The starting design is a nanobody of 114 residues, set against a largely helical face of a toxin from Jannaschia aquimarina.

Target sequence: MGERWTLTQRAEGDLADIWRFGVRKWSIEQADRYQDAILDVLDMLGRHPGIAPRRDHLLPGLRAFPHASHVIFYRATDPDRGGIEILRIGHGRQDWSALIR

Starting nanobody: QVQLVESGGGLVQAEGSLRLSCLVSGDIRHFFDRGWYRQAPGKQREFVARITSDGGTIYADSVRGRFTISKDNSKKTLYLQMGSLQPEDTAVYYCRLIGSDRYWGQGTQVTVSS

Predicted complex (target, then binder):
């Protein structure tokens, strides 16, 4: 497979919403740059799954990594297969428990 | 290995139409956004259109109303229908695929003569 991260359907929608919001608020060019930056963070998290603090009270194995005004919620997949699954990408001021549910 | 192959470019007179295709080959099950970009000689690559995973479309102002992005998932193909073409639309057009990795096609030349 070679991939170090995957997105759930919800996380795909989150990323699309973030991009559309950036287009409305700033520009297509800035929205593209921000999305590329998020994707670079996903690449880094895939290489270093344990870098973010655990949030087991929200979901067993959950980790949350802040990036700019957003938070990337992920967990390691099967230890034998490697990689991470991105569960949600939410705004830092959102109710995290509601977002994860 | 994933490859993107653009086709459908060529020489067309102003006010003409072209349909670009981008065939996706390889095992790409995890892409979520697809788009078209273009680069004219001496300019930076610029956005043309995107179709998101939820089916939403966004266009650059310069092409809105003239270009239509669409996809056919069964054929793994992304399309750009270009109408009312003008000389300033002359560029190399690239498809872009965004998934677990980010992919660019090699480009197809579109030339619009006056």

Residues are numbered sequentially along each chain, not by an antibody scheme. Every structure and outcome here is a computed view of the interface, not a laboratory measurement.

The binder's Phe47, Arg50 and Ile58 gather around the target's Trp19, while Thr52 and Asp54 make polar contacts with its Arg20. In CDR1, Phe32 rests against the target's Leu7, Glu12 and Leu15. In CDR3, Arg96 pairs with the target's Asp36, and Arg102 with its Asp36, Asp40 and Asp43. This design is the first running best.

Introduce Asp54 to Arg, Gly99 to Leu and Arg102 to Ser, and what you get is a steep decline in predicted binding. No reliable pose emerges, so only the old contacts can guide us. Asp54 paired with the target's Arg20, which an arginine might repel. Leucine adds bulk near the target's Trp5, and serine cannot keep Arg102's salt bridges. The blame cannot be assigned to any one mutation.

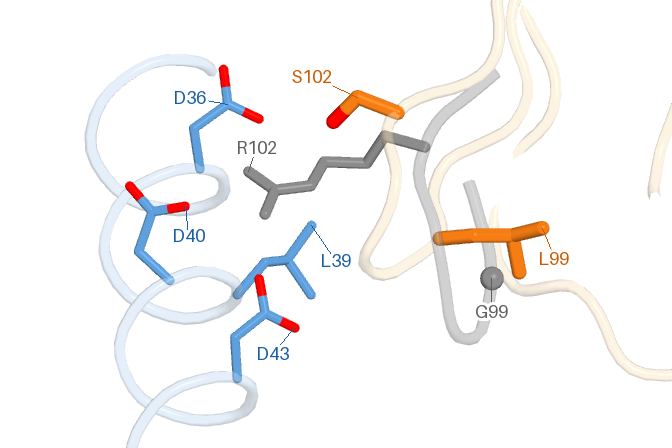
Arg102 to Ser and Gly99 to Leu are overlaid on the earlier pose, with old side chains gray, new ones orange and the target's Asp36, Leu39, Asp40 and Asp43 blue. Each close-up shows one of several predicted models, with close polar atoms joined by dashes; the text counts only contacts that most of the models share.

After Ser53 to Tyr and Arg102 to Tyr, the binder shows a large loss in predicted affinity, again without a dependable pose. Ser53 only grazed the target's Glu12, and a ring may not fit there. Tyr102 brings another bulky ring to the acidic patch, and the two effects cannot be separated.

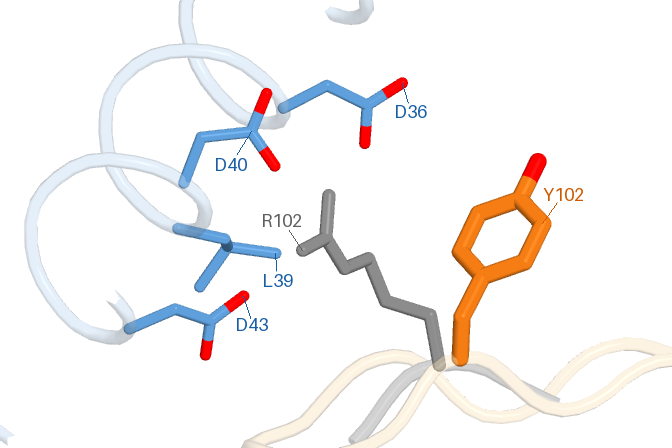
Arg102 to Tyr is overlaid on the earlier pose near the target's Asp36, Leu39, Asp40 and Asp43.

In the next design, His30 to Asn, Thr52 to Phe and Asp101 to Ser render the binder stickier in the prediction. Where Thr52 hydrogen-bonded to the target's Arg20, Phe52 lies against Ala16, Trp19 and Arg20. Covering this largely nonpolar surface is a plausible source of the gain, though it is not tested alone. Asn30 keeps the hydrogen bond to the target's Glu3, and position 101 still has no steady contact. All three mutations are carried forward.

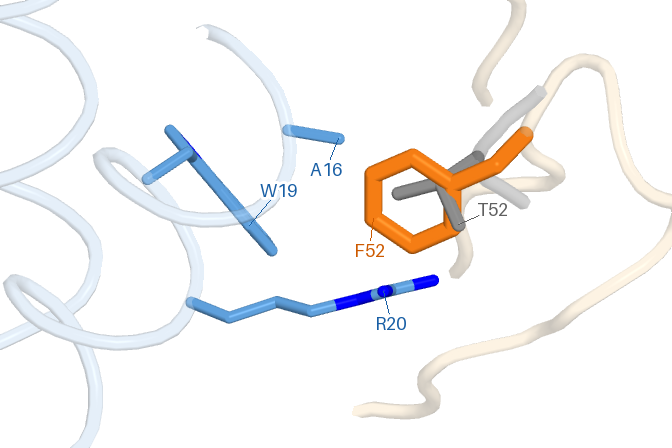
Thr52 to Phe is shown with the target's Ala16, Trp19 and Arg20.

The combination of Asn30 to Leu, Phe52 to His and Gly99 to Ala is worth a look, because it is predicted to impair binding. Leucine cannot keep the hydrogen bond to the target's Glu3. The smaller, more polar histidine retains Ala16 but loses Trp19 and Arg20, while Ala99 merely brushes Trp5, as glycine did. A new bond from the binder's Phe32 backbone to Glu12 apparently fails to compensate.

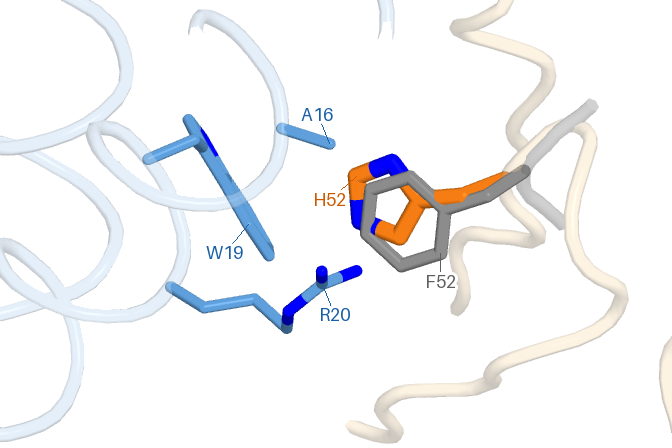
Phe52 to His is shown with the target's Ala16, Trp19 and Arg20.

Introduce Phe31 to Gly and Arg102 to Asp, and the result is an improvement in predicted binding. Position 31 makes no steady contact either way. Asp102 gives up the salt bridges and keeps only the target's Leu39. The pose shifts, bringing the binder's Ile98 against Gln35, while Asn30 loses its bond to Glu3 and Phe32 leaves Leu7 and Leu15. These contacts do not explain the gain, but they show that Arg102's salt bridges are dispensable in this setting. Both mutations are kept.

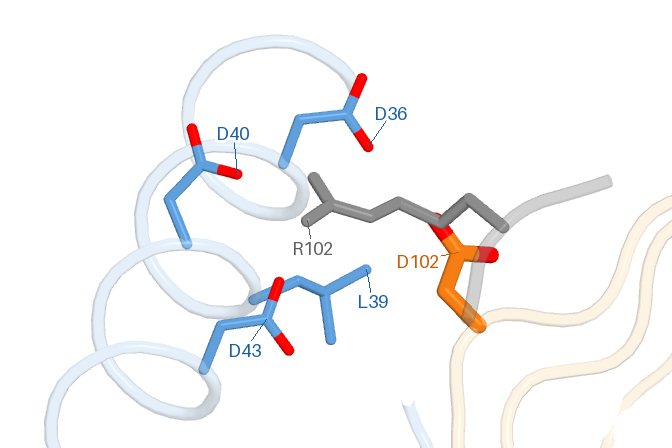
Arg102 to Asp is shown with the target's Asp36, Leu39, Asp40 and Asp43.

After Arg96 to Lys, the binder is expected to lose affinity relative to the running best. The salt bridge to the target's Asp36 survives, and the binder's Ser100 gains contact with Glu3. Arginine's broader charged group may suit this pose better, but the contacts show no clear cause.

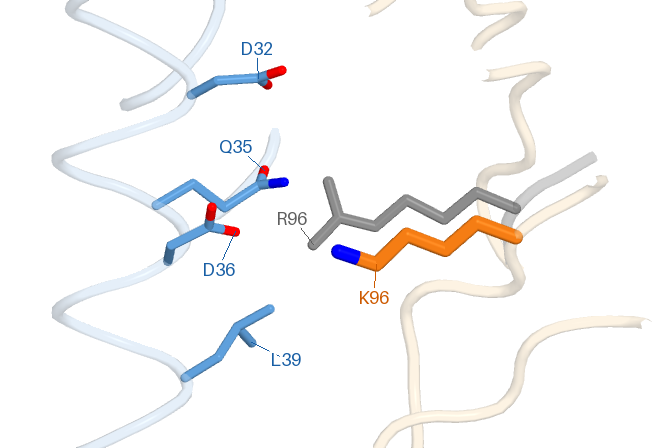
Arg96 to Lys is shown with the target's Asp32, Gln35, Asp36 and Leu39.

Arg50 to Tyr renders the modelled binder far less sticky, and leaves its placement uncertain. Arg50 lies along the target's Trp19 and hydrogen-bonds to Gln35. Tyrosine can in principle both stack and hydrogen-bond, but probably cannot do so with the same geometry.

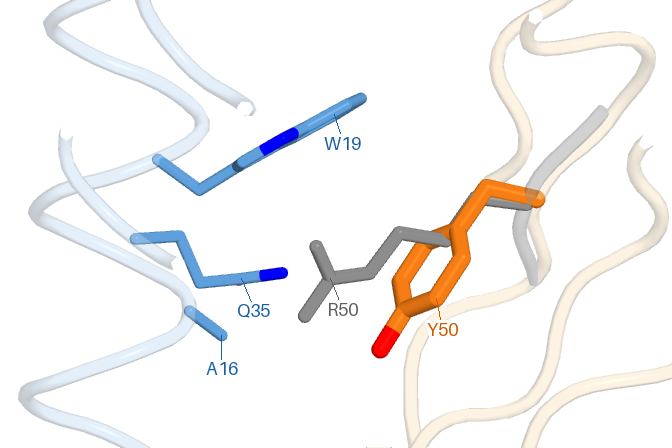
Arg50 to Tyr is overlaid on the earlier pose near the target's Ala16, Trp19 and Gln35.

Pairing Phe32 to Lys with Phe52 to Leu deserves a look, because it severely impairs predicted binding. Leu52 touches the same target residues as phenylalanine did, whereas Lys32 loses the contact with Glu12 despite its complementary charge. The pose shifts, and the binder's Arg50 forms a salt bridge with the target's Asp32. Losing the ring at 32 is the more visible damage, although leucine may also cover its patch less well.

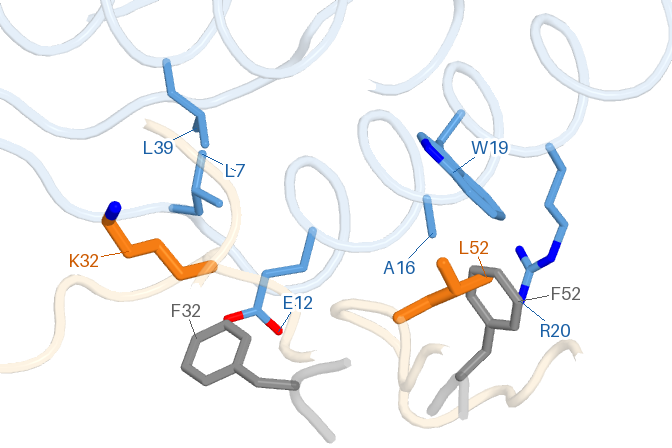
Phe52 to Leu and Phe32 to Lys are shown with the target's Leu7, Glu12, Ala16, Trp19, Arg20 and Leu39.

Introduce Arg50 to Phe and what you get is a sharp fall in predicted binding, with no trustworthy pose. The ring might lie against the target's Trp19, but it has no polar group to offer Gln35.

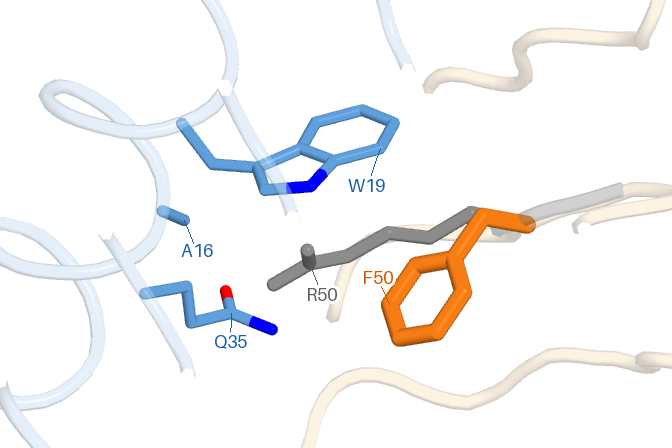
Arg50 to Phe is overlaid on the earlier pose near the target's Ala16, Trp19 and Gln35.

After Arg50 to Trp, the binder shows a large loss in computed affinity and cannot be placed with confidence. Tyrosine, phenylalanine and tryptophan now give the same result. The site seems to need arginine's flexible reach or its positive charge, well suited to lying beside the target's Trp19 and near its Asp32.

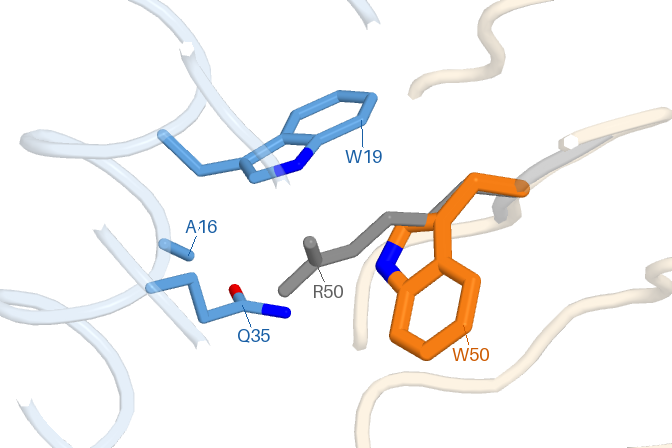
Arg50 to Trp is overlaid on the earlier pose near the target's Ala16, Trp19 and Gln35.

Asp33 to Ser, in CDR1, renders the binder stickier in the model. The aspartate only skimmed the target's Ala16, while serine hydrogen-bonds to Glu12 through both backbone and side chain. Replacing a negative charge with a small hydrogen-bond donor probably lets the loop settle against that glutamate. The binder's Phe32 also gains Thr8, and its Ile98 gains Trp5. Ser33 joins the running best.

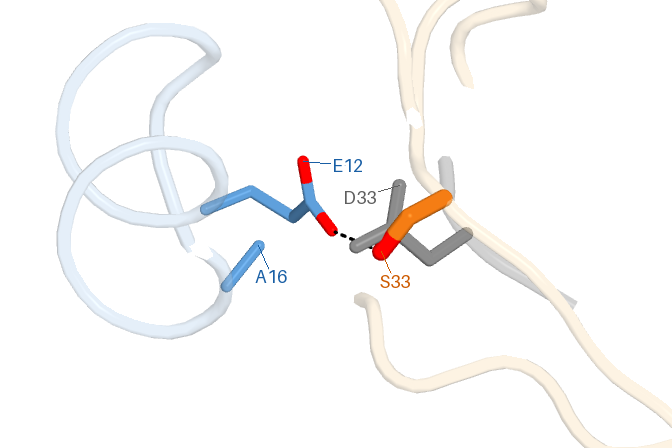
Asp33 to Ser is shown with the target's Glu12 and Ala16.

The set Arg34 to Thr, Gly56 to Asp and Arg96 to Lys is worth examining, because it greatly impairs predicted binding. Asp56 adds a salt bridge to the target's Arg20 and Lys96 keeps the one to Asp36, but the binder's Ile58 loses Val23 and its Ile98 loses Trp5. Position 34 has no steady target contact before or after, so any effect there is likely indirect.

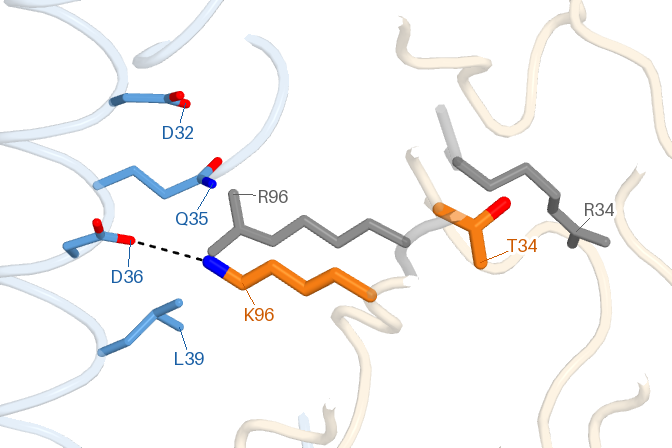
Arg96 to Lys and Arg34 to Thr are shown with the target's Asp32, Gln35, Asp36 and Leu39.

Introduce Ser101 to Thr and there is essentially no shift in predicted binding. Either side chain only grazes the target's Trp5, so the added methyl group seems to have little to do. Serine stays.

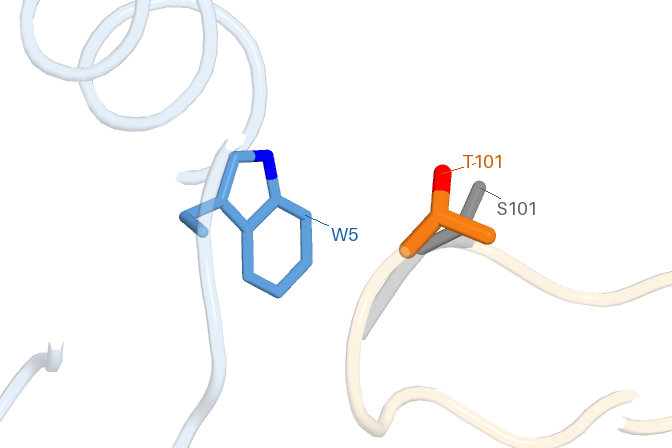
Ser101 to Thr is shown with the target's Trp5.

After Arg29 to Phe, Gly56 to Asp and Arg96 to Lys, the binder shows a predicted gain in affinity over the running best. Phe29 takes over the contact with the target's Gln9, Asp56 pairs with Arg20, and Lys96 now only skims Gln35 and Asp36. CDR3 settles differently: Ile98 gains Leu15, and Ser101 hydrogen-bonds to the backbones of Arg4 and Trp5. The binder's Asp102 leaves Leu39 and the like-charged Asp36.

This design differs from the earlier one carrying Asp56 and Lys96 only in having Phe29 and retaining Arg34. One or both of those choices must therefore matter, and the new salt bridge is not sufficient. All three mutations are carried forward.

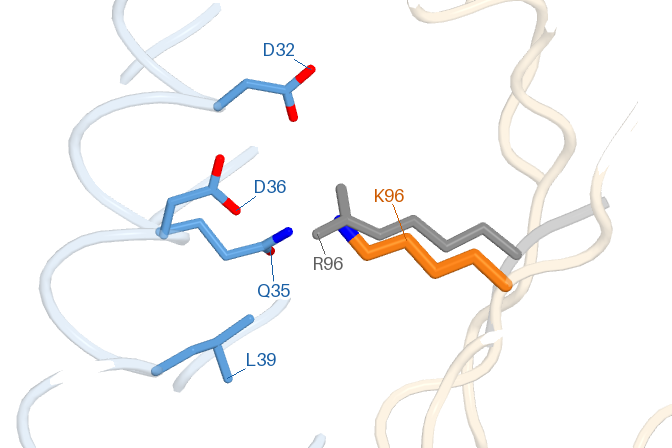
Arg96 to Lys is shown with the target's Asp32, Gln35, Asp36 and Leu39.

Together, Phe32 to Gly, Ile98 to Arg and Ser101 to Thr render the binder much less sticky in the prediction, with no settled pose. Glycine removes the ring that met the target's Gln9 and Glu12. Arginine puts a charge where isoleucine nestled among Trp5, Leu15, Gln35 and Leu39. These are likelier causes than threonine, which was tolerated before, although position 101 has since become more engaged.

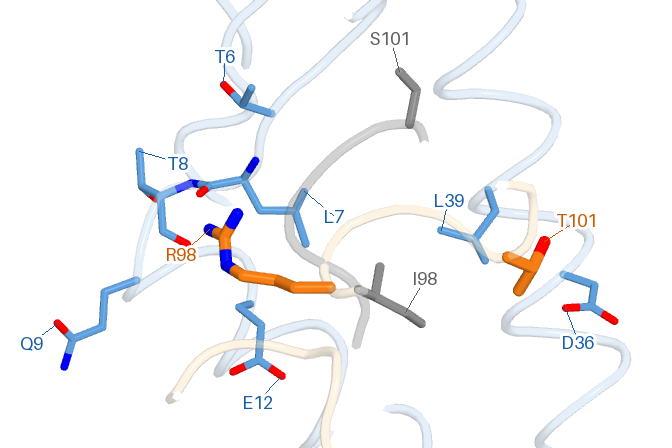
Ile98 to Arg and Ser101 to Thr are overlaid on the earlier pose, with the target's Thr6, Leu7, Thr8, Gln9, Glu12, Asp36 and Leu39.

Ile58 to Tyr with Ser101 to Gly merits a look, because the pair strongly impairs predicted binding. Tyr58 keeps the contacts with the target's Trp19 and Arg20, but Gly101 loses the bonds to Arg4 and Trp5, perhaps because it makes the loop more flexible. The binder's Phe29 and Phe32 also let go of Gln9. Lys96 regains its salt bridge to Asp36, which evidently does not make up the difference.

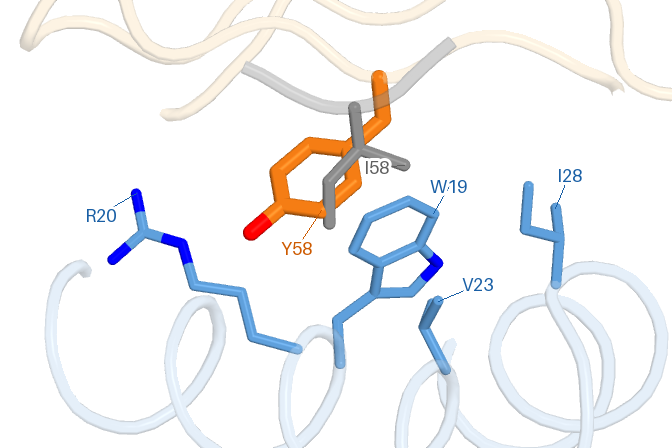
Ile58 to Tyr is shown with the target's Trp19, Arg20, Val23 and Ile28.

Introduce Phe52 to Glu and Tyr59 to Trp, and predicted binding declines steeply, leaving no credible pose. Glutamate might seem a partner for the target's Arg20, but it removes the ring covering Ala16 and Trp19 and adds charge beside the binder's Asp54 and Asp56. Tyr59 had only slight contact with the target's Ile28, and the larger tryptophan may also contribute.

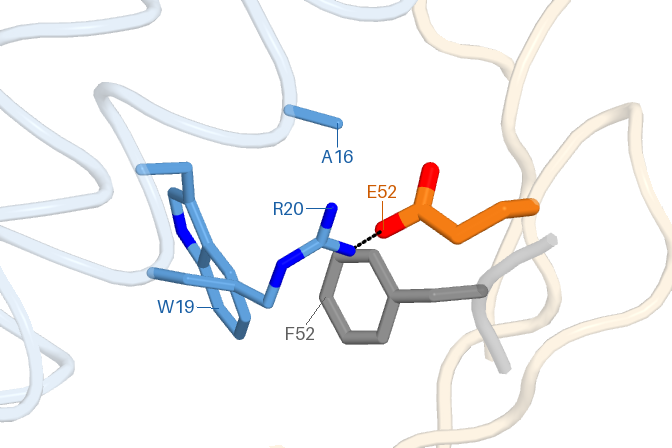
Phe52 to Glu is overlaid on the earlier pose near the target's Ala16, Trp19 and Arg20.

The best design overall is thus the one that brought in Phe29, Asp56 and Lys96, on top of Asn30, Gly31, Ser33, Phe52, Ser101 and Asp102. It is predicted to bind far better than the start, with a confidently modelled interface.

Final nanobody: QVQLVESGGGLVQAEGSLRLSCLVSGDIFNGFSRGWYRQAPGKQREFVARIFSDGDTIYADSVRGRFTISKDNSKKTLYLQMGSLQPEDTAVYYCKLIGSSDYWGQGTQVTVSS

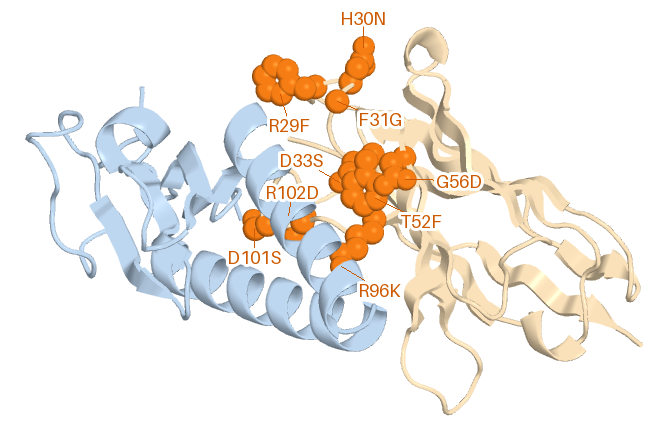
The final complex is shown with the target pale blue, the binder pale orange and side chains that differ from the start as orange spheres.

The predictions favor a binder that surrounds the target's Trp19 with Phe47, Phe52 and Ile58, together with an arginine at 50 that also reaches Gln35. Acidic residues at 54 and 56 suit the target's Arg20. Near its Gln9 and Glu12, the favored pattern is phenylalanine at 29 and 32 with a small hydrogen-bond donor at 33. In CDR3, a nonpolar Ile98 sits between the target's Trp5, Leu15 and Leu39, while Gly99 and Ser101 pair backbone to backbone with its strand.

The clearest thing to avoid is an aromatic ring at 50. Designs that replace Phe32, Arg34, Phe52 or Ile98, or put glycine at 101, also fare poorly in the predictions, though always alongside other mutations. Salt bridges to the target's acidic patch appear optional, and the predictions favor close nonpolar fit and well-placed hydrogen bonds over charge pairing alone.